Recognition of a DUF2007 domain by an antibody Fv

A glutamate at the end of a helix, just before a glycine turn, marked the site bound in this study of a DUF2007 domain-containing protein from Actinomycetota. All structures were computed rather than measured, as was every judgement that binding rose, fell or held steady.

Target: MTTAEWQVLTALPHTIAVLLCGALRAEGLRAELERDALGVVYGLNSGGHATRVLVHPDDARPAFELLAELETPV

Starting Fv: VH: QVQLVQSGGGLVQPGGSLRVSCAASGFTFSDYAMDWVRQAPGKGFEWVGRSVDTGDEVTTEYAASVRGRFTISRHTSEDLLYLELNTVKTEDTAVYFCARKLRRQKPGEPLRRGFDIWGQGTMVTVSS VL: DIQMTQSPSSVSASVGDRVIITCRASQGIRTYLAWYQQKPGRAPRLLIYDASTLHSGVPSRFSGRGSGTEFTLTINSLQPEDFATYYCQQGRLFLITFGGGTKVEIK

Folding the sequences together gives this model.
């Protein structure tokens, strides 16, 4: 299975997407970053234009749970 | 055999800097998050920070008590982890451990939390 | 911040005794709880992770229970090598905190 078949977990500004990918990989979940091809070509990476965080489909459920934990203050 | 071997440390004056090193062997270093944890003399443990290799970059997170003063760096191709302590204070006096974070071993297994491999510890003494 | 409260802070026990150590979290941490043993001058040794899963090579006299906010480590039939300080550690996400420790001493 290639990353082209992986599930988009979310899209975030690049620096935040890198942190999320690190959190996922720290748990052993298969995660990769994918820059929006249009944003890369035209330099549309500021603000809301985003790096996609991709996860293997079999890891999607625990990945969404981890994302929900990161969005909930403790 | 899986192990973490530490070096560096020693005596430093308040406001000074030093570096602690951690060398990994016997496992695929890039697969694991690596943390720093410290223990003040006669006290319990305090988490210092974490590093994760995401392929393109290395991400780091820090405890509030050290953020902005300490830097974790990771040289994945050499199996090396560093902790740089800058602008040190007397409350930074502790034994510093590098530790390997548990991870699940196979897809479908539950997430694992905790540290299964620890370095031997490196004493850092901040004395005015 | 999730605070971890360990009790007792110390216990005097004899070889063969059952020792029970309690750890309480200020907020729910599901089962993301580990137990460590530390002898003086040494690095900690992982005993139990995920609240109840025994780490490889750890004797079966050690067991862990609990979920949410209340957790226990039990040492059945204490052995001479078990005199040490024990720590719990919560690992819910990126917020890592440790209990204050329980020193198990010979009576």
């Amino acid at each position: 299975m290639t990353t082209a078949e992986w599930q988009v977990l979310t899209a975030l500004p690049h620096t935040i997407a890198v942190l999320l990918c690190g959190a996922l990989r720290a748990e052993g979940l298969r995660a990769e970053l994918e820059r929006d091809a249009l944003g890369v070509v035209y330099g549309l990476n500021s603000g809301g234009h985003a790096t996609r965080v991709l996860v293997h489909p079999d890891d999607a459920r625990p990945a969404f749970e981890l994302l929900a934990e990161l969005e909930t203050p403790v | 055999q899986v192990q973490l071997v530490q070096s560096g440390g020693g005596l430093v004056q308040p406001g000074g800097s030093l570096r602690v090193s951690c060398a990994a062997s016997g496992f695929t270093f890039s697969d694991y998050a690596m943390d720093w944890v410290r223990q003040a003399p006669g006290k319990g443990f305090e988490w210092v920070g974490r590093s994760v290799d995401t392929g393109d970059e290395v991400t780091t997170e820090y405890a509030a008590s050290v953020r902005g003063r300490f830097t974790i760096s990771r040289h994945t191709s050499e199996d090396l982890l560093y902790l740089e302590l800058n602008t040190v204070k007397t409350e930074d006096t502790a034994v510093y451990f590098c530790a390997r974070k548990l991870r699940r071993q196979k897809p479908g297994e539950p997430l694992r939390r905790g540290f299964d491999i620890w370095g031997q510890g490196t004493m850092v003494t901040v004395s005015s | 911040d999730i605070q971890m409260t360990q009790s007792p802070s110390s216990v005097s026990a004899s070889v063969g005794d059952r020792v029970i150590i309690t750890c309480r979290a200020s907020q729910g941490i599901r089962t993301y709880l580990a137990w460590y043993q530390q002898k003086p001058g040494r690095a900690p040794r992982l005993l139990i992770y995920d609240a109840s899963t025994l780490h490889s090579g750890v004797p079966s006299r050690f067991s862990g229970r609990g979920s949410g906010t209340e957790f226990t480590l039990t040492i059945n039939s204490l052995q001479p090598e078990d005199f040490a300080t024990y720590y719990c550690q919560q690992g819910r996400l990126f917020l890592i905190t440790f209990g204050g420790g329980t020193k198990v001493e010979i009576k």

Numbering is sequential along each chain. Antibody residues carry HC (heavy chain) or LC (light chain), and unprefixed residues belong to the target. Initially, HC CDR3 surrounded that glutamate, Glu27, HC CDR2 lay along the helix from His14 to Arg25, and the LC met the target's C-terminal region. Each mutant was made from, and compared with, the best design so far, called the reference.

1. HC K101Y was combined with LC L95F. The CDR3 lysine had formed a salt bridge with Glu27 and a hydrogen bond to the Ala26 backbone, while the leucine had no steady contact. Introducing the pair raised the predicted affinity, and this mutant became the reference. HC Tyr101 lay against Ala26 and Glu27 and hydrogen-bonded to the latter, and LC Phe95 reached Val74. Tyrosine offers both a flat surface and a hydrogen-bond donor, although neither substitution could be credited alone.

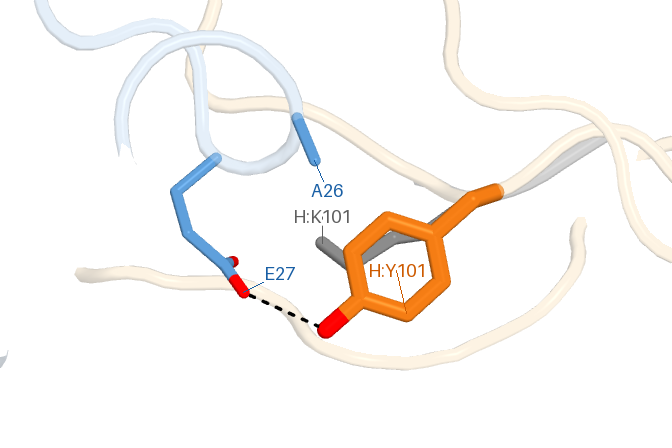
HC K101Y beside Ala26 and Glu27, with the old side chain gray, the new one orange and target residues blue. Here and below, any dashes link polar atoms that lie close in one sampled model; the text follows the consensus of the predictions, so the two can differ.

2. HC R104L was paired with LC F94Y. The arginine had touched Leu29, formed a salt bridge with target Asp59 and bonded backbone to backbone with Glu27; the phenylalanine had rested on Leu70. Relative to the reference, the pair greatly weakened the modelled association. No reliable pose emerged, and either the lost polar side chain or the added hydroxyl could have been responsible.

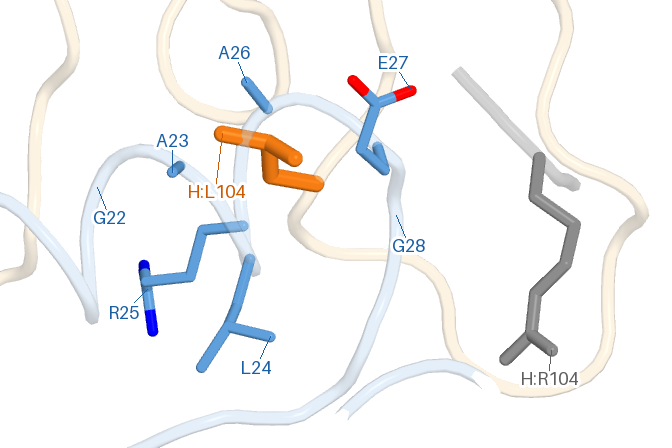
HC R104L laid onto the earlier design's pose, with target residues Gly22 to Gly28.

3. HC Y101M replaced the ring that covered Ala26 and bonded to Glu27. It made for a far worse predicted binder, which could not be placed with confidence. Flexible methionine has neither ring nor hydroxyl, and probably suited the carboxylate poorly.

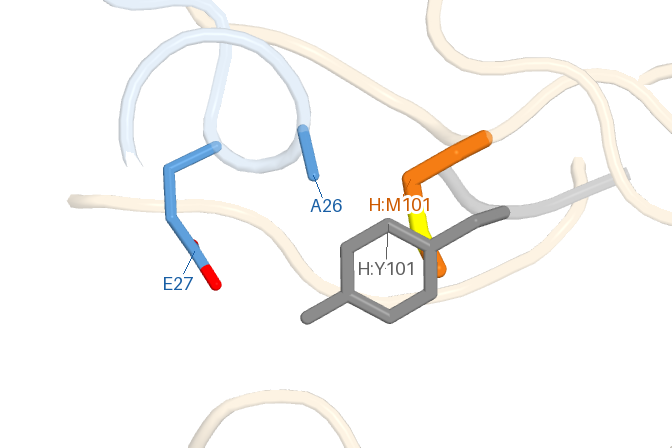
HC Y101M with Ala26 and Glu27.

4. LC F94I changed the CDR3 residue resting on Leu70. The computed hold on the target was looser. Isoleucine made no steady contact, and neighbouring LC Leu93 lost Leu66, Leu70 and its backbone hydrogen bond to Glu69. Branching close to the backbone may have unsettled the loop.

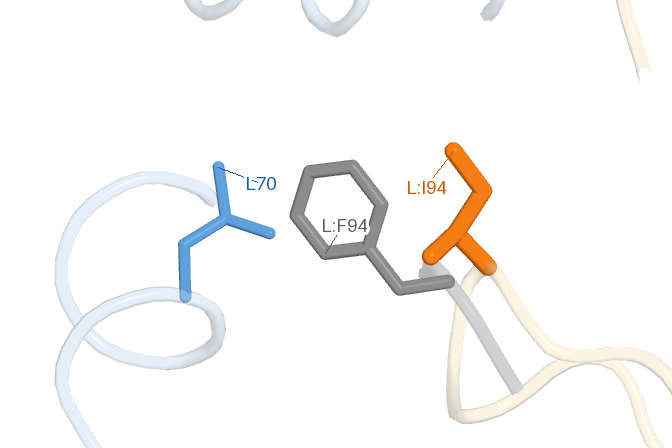
LC F94I with Leu70.

5. HC R104T shortened the side chain that extended over Leu29 to target Asp59. In the model, it appeared to leave the Fv much worse at binding, with no dependable pose. A short, β-branched residue may have disfavoured the loop shape that allowed backbone pairing with Glu27.

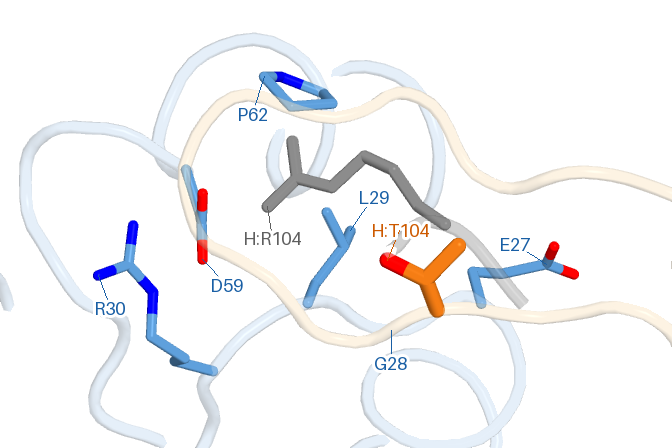
HC R104T laid onto the earlier design's pose, with Glu27 to Arg30, Asp59 and Pro62 of the target.

6. HC Y101L and LC F95L removed the rings contacting Ala26 and Glu27, and Val74, respectively. Introducing them lowered the predicted affinity. HC Leu101 kept only Ala26, and LC Leu95 had no steady partner. LC Tyr32 gained a hydrogen bond to Glu69 while LC Leu93 lost its own. Losing the tyrosine's bond to Glu27 plausibly contributed, but the substitutions were not separated here.

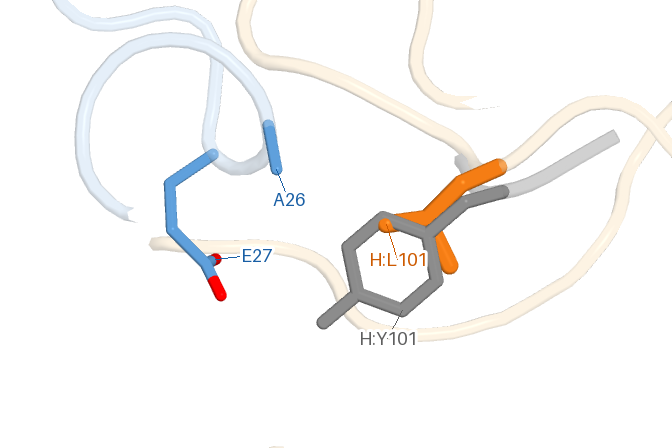
HC Y101L with Ala26 and Glu27.

7. LC F95W enlarged the ring touching Val74. It did not appreciably alter the modelled association, and the reference was retained. Tryptophan made no steady contact, and LC Leu93 lost Leu66 and its bond to Glu69, suggesting that these contacts were individually dispensable.

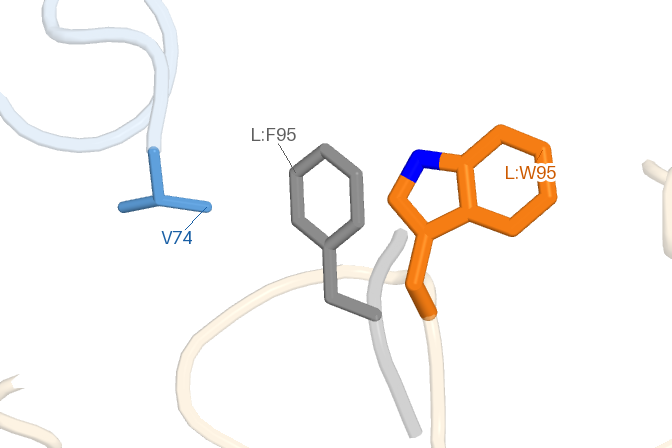
LC F95W with Val74.

8. HC E57S was joined with HC Y101F. The CDR2 glutamate had hydrogen-bonded to His14 and touched Val18, and the tyrosine had bonded to Glu27. Together they made for a much poorer predicted binder, without a trustworthy pose. Hydrogen-bonding groups at both ends of the helix had been changed at once, so the damage could not be assigned to the missing tyrosine hydroxyl alone.

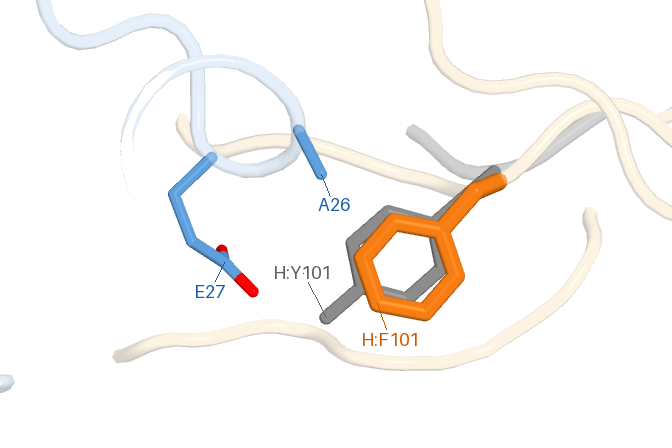
HC Y101F with Ala26 and Glu27.

9. HC Y101I put a branched aliphatic residue in place of the tyrosine on Ala26 and Glu27. The computed hold was far looser, and the pose was uncertain. Like methionine and leucine, isoleucine offered the carboxylate no donor, although this did not explain why the leucine mutant had kept a pose.

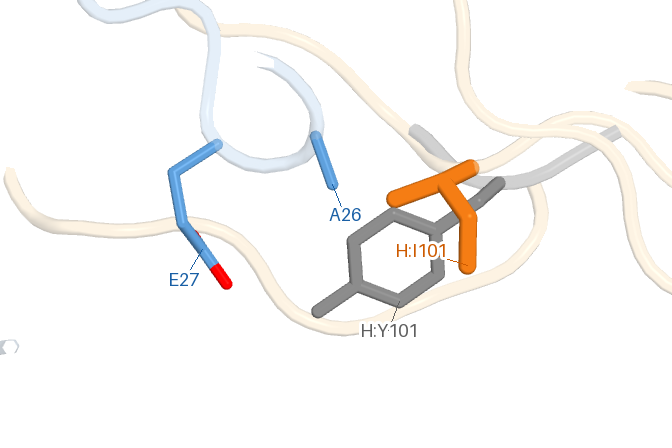
HC Y101I with Ala26 and Glu27.

10. HC T54V, at a CDR2 position touching Cys21, was combined with HC Y101L, at the position bonding to Glu27. In the model, the pair appeared to leave the Fv worse at binding. Valine contacted Cys21 and Leu33, while leucine again kept Ala26 but lost Glu27, a likely source of the penalty.

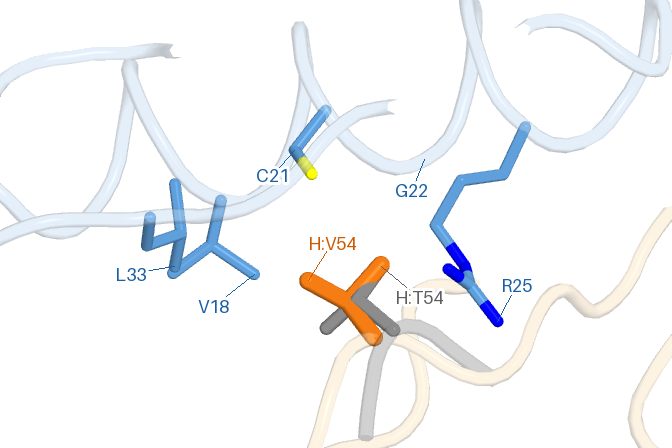
HC T54V with Val18, Cys21, Gly22, Arg25 and Leu33.

11. HC T54V alone exchanged a hydroxyl for a methyl group beside Cys21. Introducing it raised the predicted affinity, and it was carried into the reference. Valine nestled among Val18, Cys21 and Leu33, a nonpolar patch that presumably preferred an all-carbon side chain. The gain came despite LC Phe95 losing Val74 and LC Leu93 losing its bond to Glu69. It also identified HC Y101L as the harmful substitution in the preceding mutant.

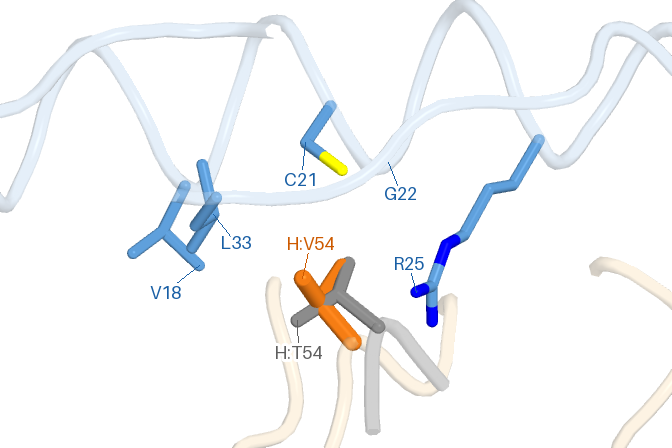
HC T54V with Val18, Cys21, Gly22, Arg25 and Leu33.

12. HC T59L was paired with HC R103M. The CDR2 threonine had lain on Val18 and Leu19, and the CDR3 arginine on Glu27 and Gly28. Relative to the reference, the pair sharply weakened the modelled association, leaving no credible pose. Crowding against the helix or loss of positive charge near Glu27 could have been the cause.

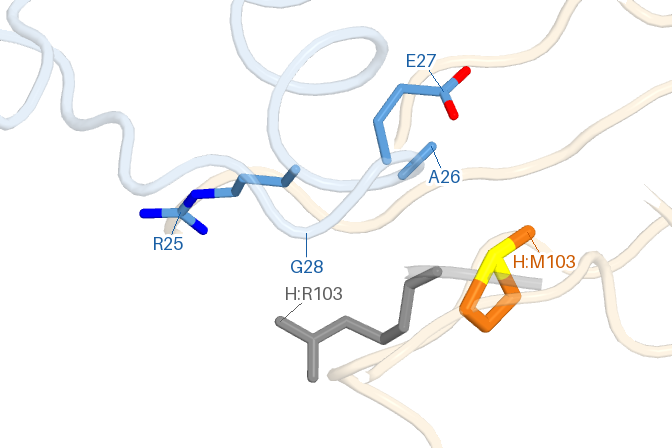
HC R103M laid onto the earlier design's pose, with Arg25 to Gly28.

13. HC D31N neutralised a CDR1 residue with no steady target contact. It made for an essentially unchanged predicted binder and was not kept. Asparagine also stayed clear of the target, which probably explained the indifference to charge.

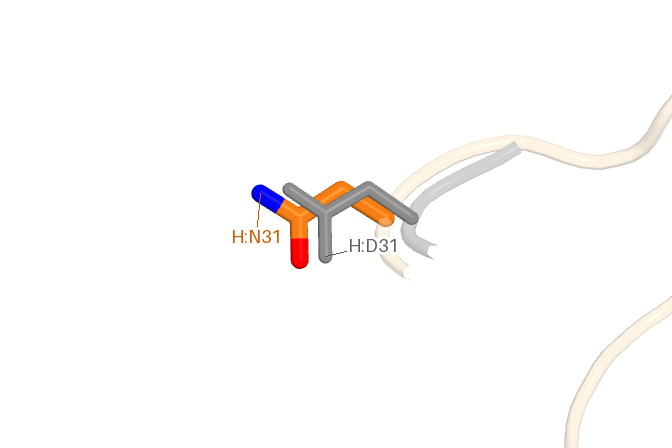
HC D31N, with no target residue close enough to be drawn.

14. HC L111M changed a CDR3 residue lying against Glu27. The computed hold was neither tighter nor looser, and leucine stayed. Methionine preserved that contact and reached Leu66, but the extra reach may have been offset by the cost of ordering a more flexible chain.

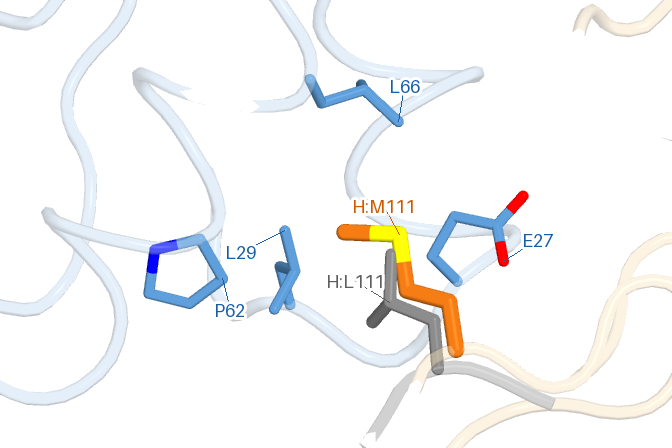
HC L111M with Glu27, Leu29, Pro62 and Leu66.

15. HC R104Q removed the charge that paired with target Asp59 and lay near target Arg30. In the model, it appeared to leave binding no better or worse, and arginine was retained. Glutamine lost the salt bridge and the Leu29 contact but preserved the backbone bond to Glu27. The salt bridge was therefore dispensable, perhaps because the repulsion from Arg30 disappeared with it. Set beside the threonine result, this suggested that a long polar side chain, unbranched near the backbone, mattered more than charge.

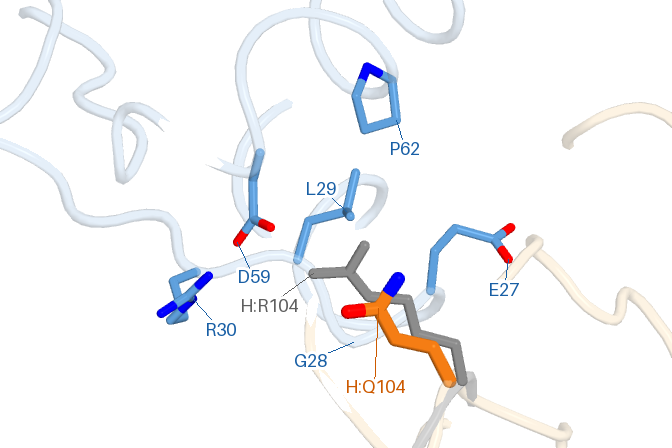
HC R104Q with Glu27 to Arg30, Asp59 and Pro62 of the target.

16. HC T59D placed a carboxylate where threonine had touched Val18 and Leu19. Introducing it raised the predicted affinity, and the mutant became the reference. Aspartate kept only Val18, so its own contacts did not explain the gain. Elsewhere, the backbones of HC Asp53 and LC Leu93 bonded to Arg25 and Glu69, respectively, and LC Arg92 met Glu69, suggesting a small resettling of the Fv.

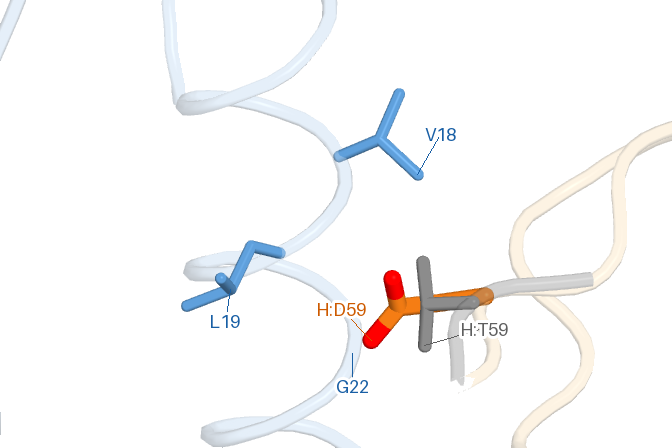
HC T59D with Val18, Leu19 and Gly22.

17. LC L93V trimmed a CDR3 side chain that touched Ala23, Leu66, Glu69 and Leu70. Relative to the reference, it strengthened the modelled association and was adopted. Valine kept Leu70 and the backbone bond to Glu69, while HC Asp59 regained Leu19. A smaller residue may have seated more easily between the target's helices, even though it touched less of them.

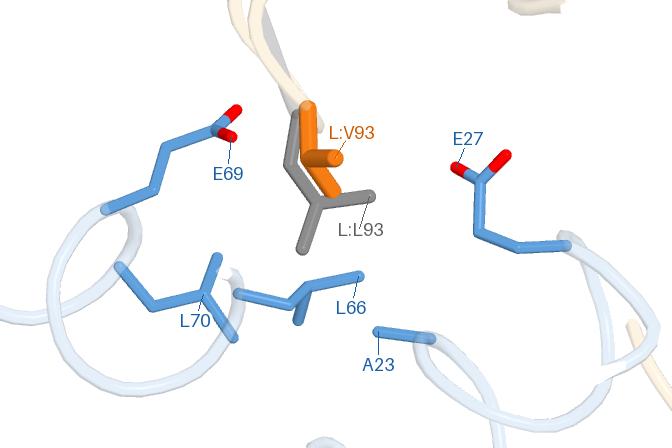
LC L93V with Ala23, Glu27, Leu66, Glu69 and Leu70.

18. LC F94L replaced the ring that now spanned Leu19 and Leu70. It made for a comparable predicted binder, and phenylalanine was retained. Leucine kept only Leu19, but LC Asp1 and LC Ile2 engaged Val74, possibly compensating. Its tolerance, unlike isoleucine's in an earlier reference, suggested that the position of branching mattered more than aromaticity.

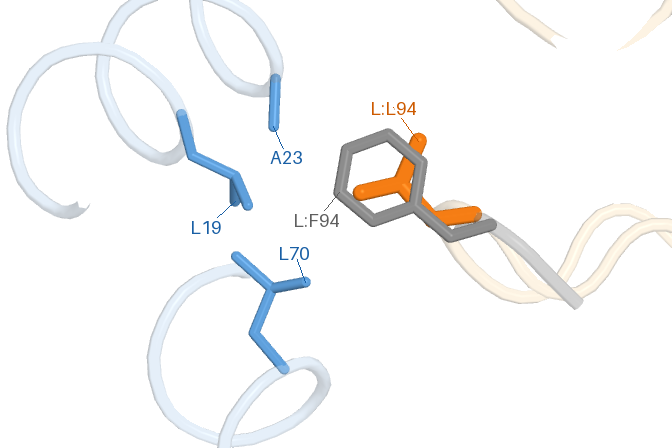
LC F94L with Leu19, Ala23 and Leu70.

The best design overall was mutant 17, carrying HC T54V/T59D/K101Y and LC L93V/L95F. It was predicted to bind far better than the starting Fv, with a confidently modelled interface.

Final Fv: VH: QVQLVQSGGGLVQPGGSLRVSCAASGFTFSDYAMDWVRQAPGKGFEWVGRSVDVGDEVDTEYAASVRGRFTISRHTSEDLLYLELNTVKTEDTAVYFCARYLRRQKPGEPLRRGFDIWGQGTMVTVSS VL: DIQMTQSPSSVSASVGDRVIITCRASQGIRTYLAWYQQKPGRAPRLLIYDASTLHSGVPSRFSGRGSGTEFTLTINSLQPEDFATYYCQQGRVFFITFGGGTKVEIK

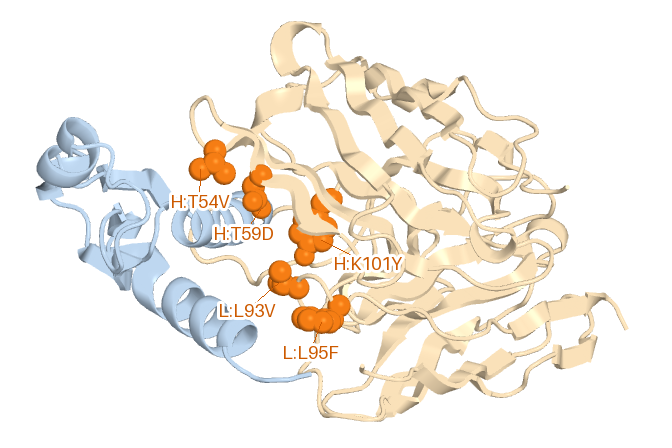
The final complex, with the target pale blue, the Fv pale orange and side chains that differ from the start as orange spheres.

The predictions favoured a binder that enclosed Glu27 with HC CDR3: tyrosine at HC 101 for packing and hydrogen bonding, a long polar residue such as arginine or glutamine at HC 104, and HC Arg113, never varied, as a salt-bridge partner. Along the same target helix, they favoured valine at HC 54 for the Val18, Cys21 and Leu33 patch, and aspartate at HC 59 for reasons that remained unclear. Near Leu19 and Leu70, they favoured compact valine at LC 93 and phenylalanine or leucine at LC 94. HC 31, HC 111 and LC 95 tolerated the conservative substitutions tried. The predictions argued against aliphatic residues at HC 101, threonine at HC 104 and isoleucine at LC 94. HC Glu57 and HC Arg103 were changed only within strongly disfavoured pairs, so keeping them was the cautious choice.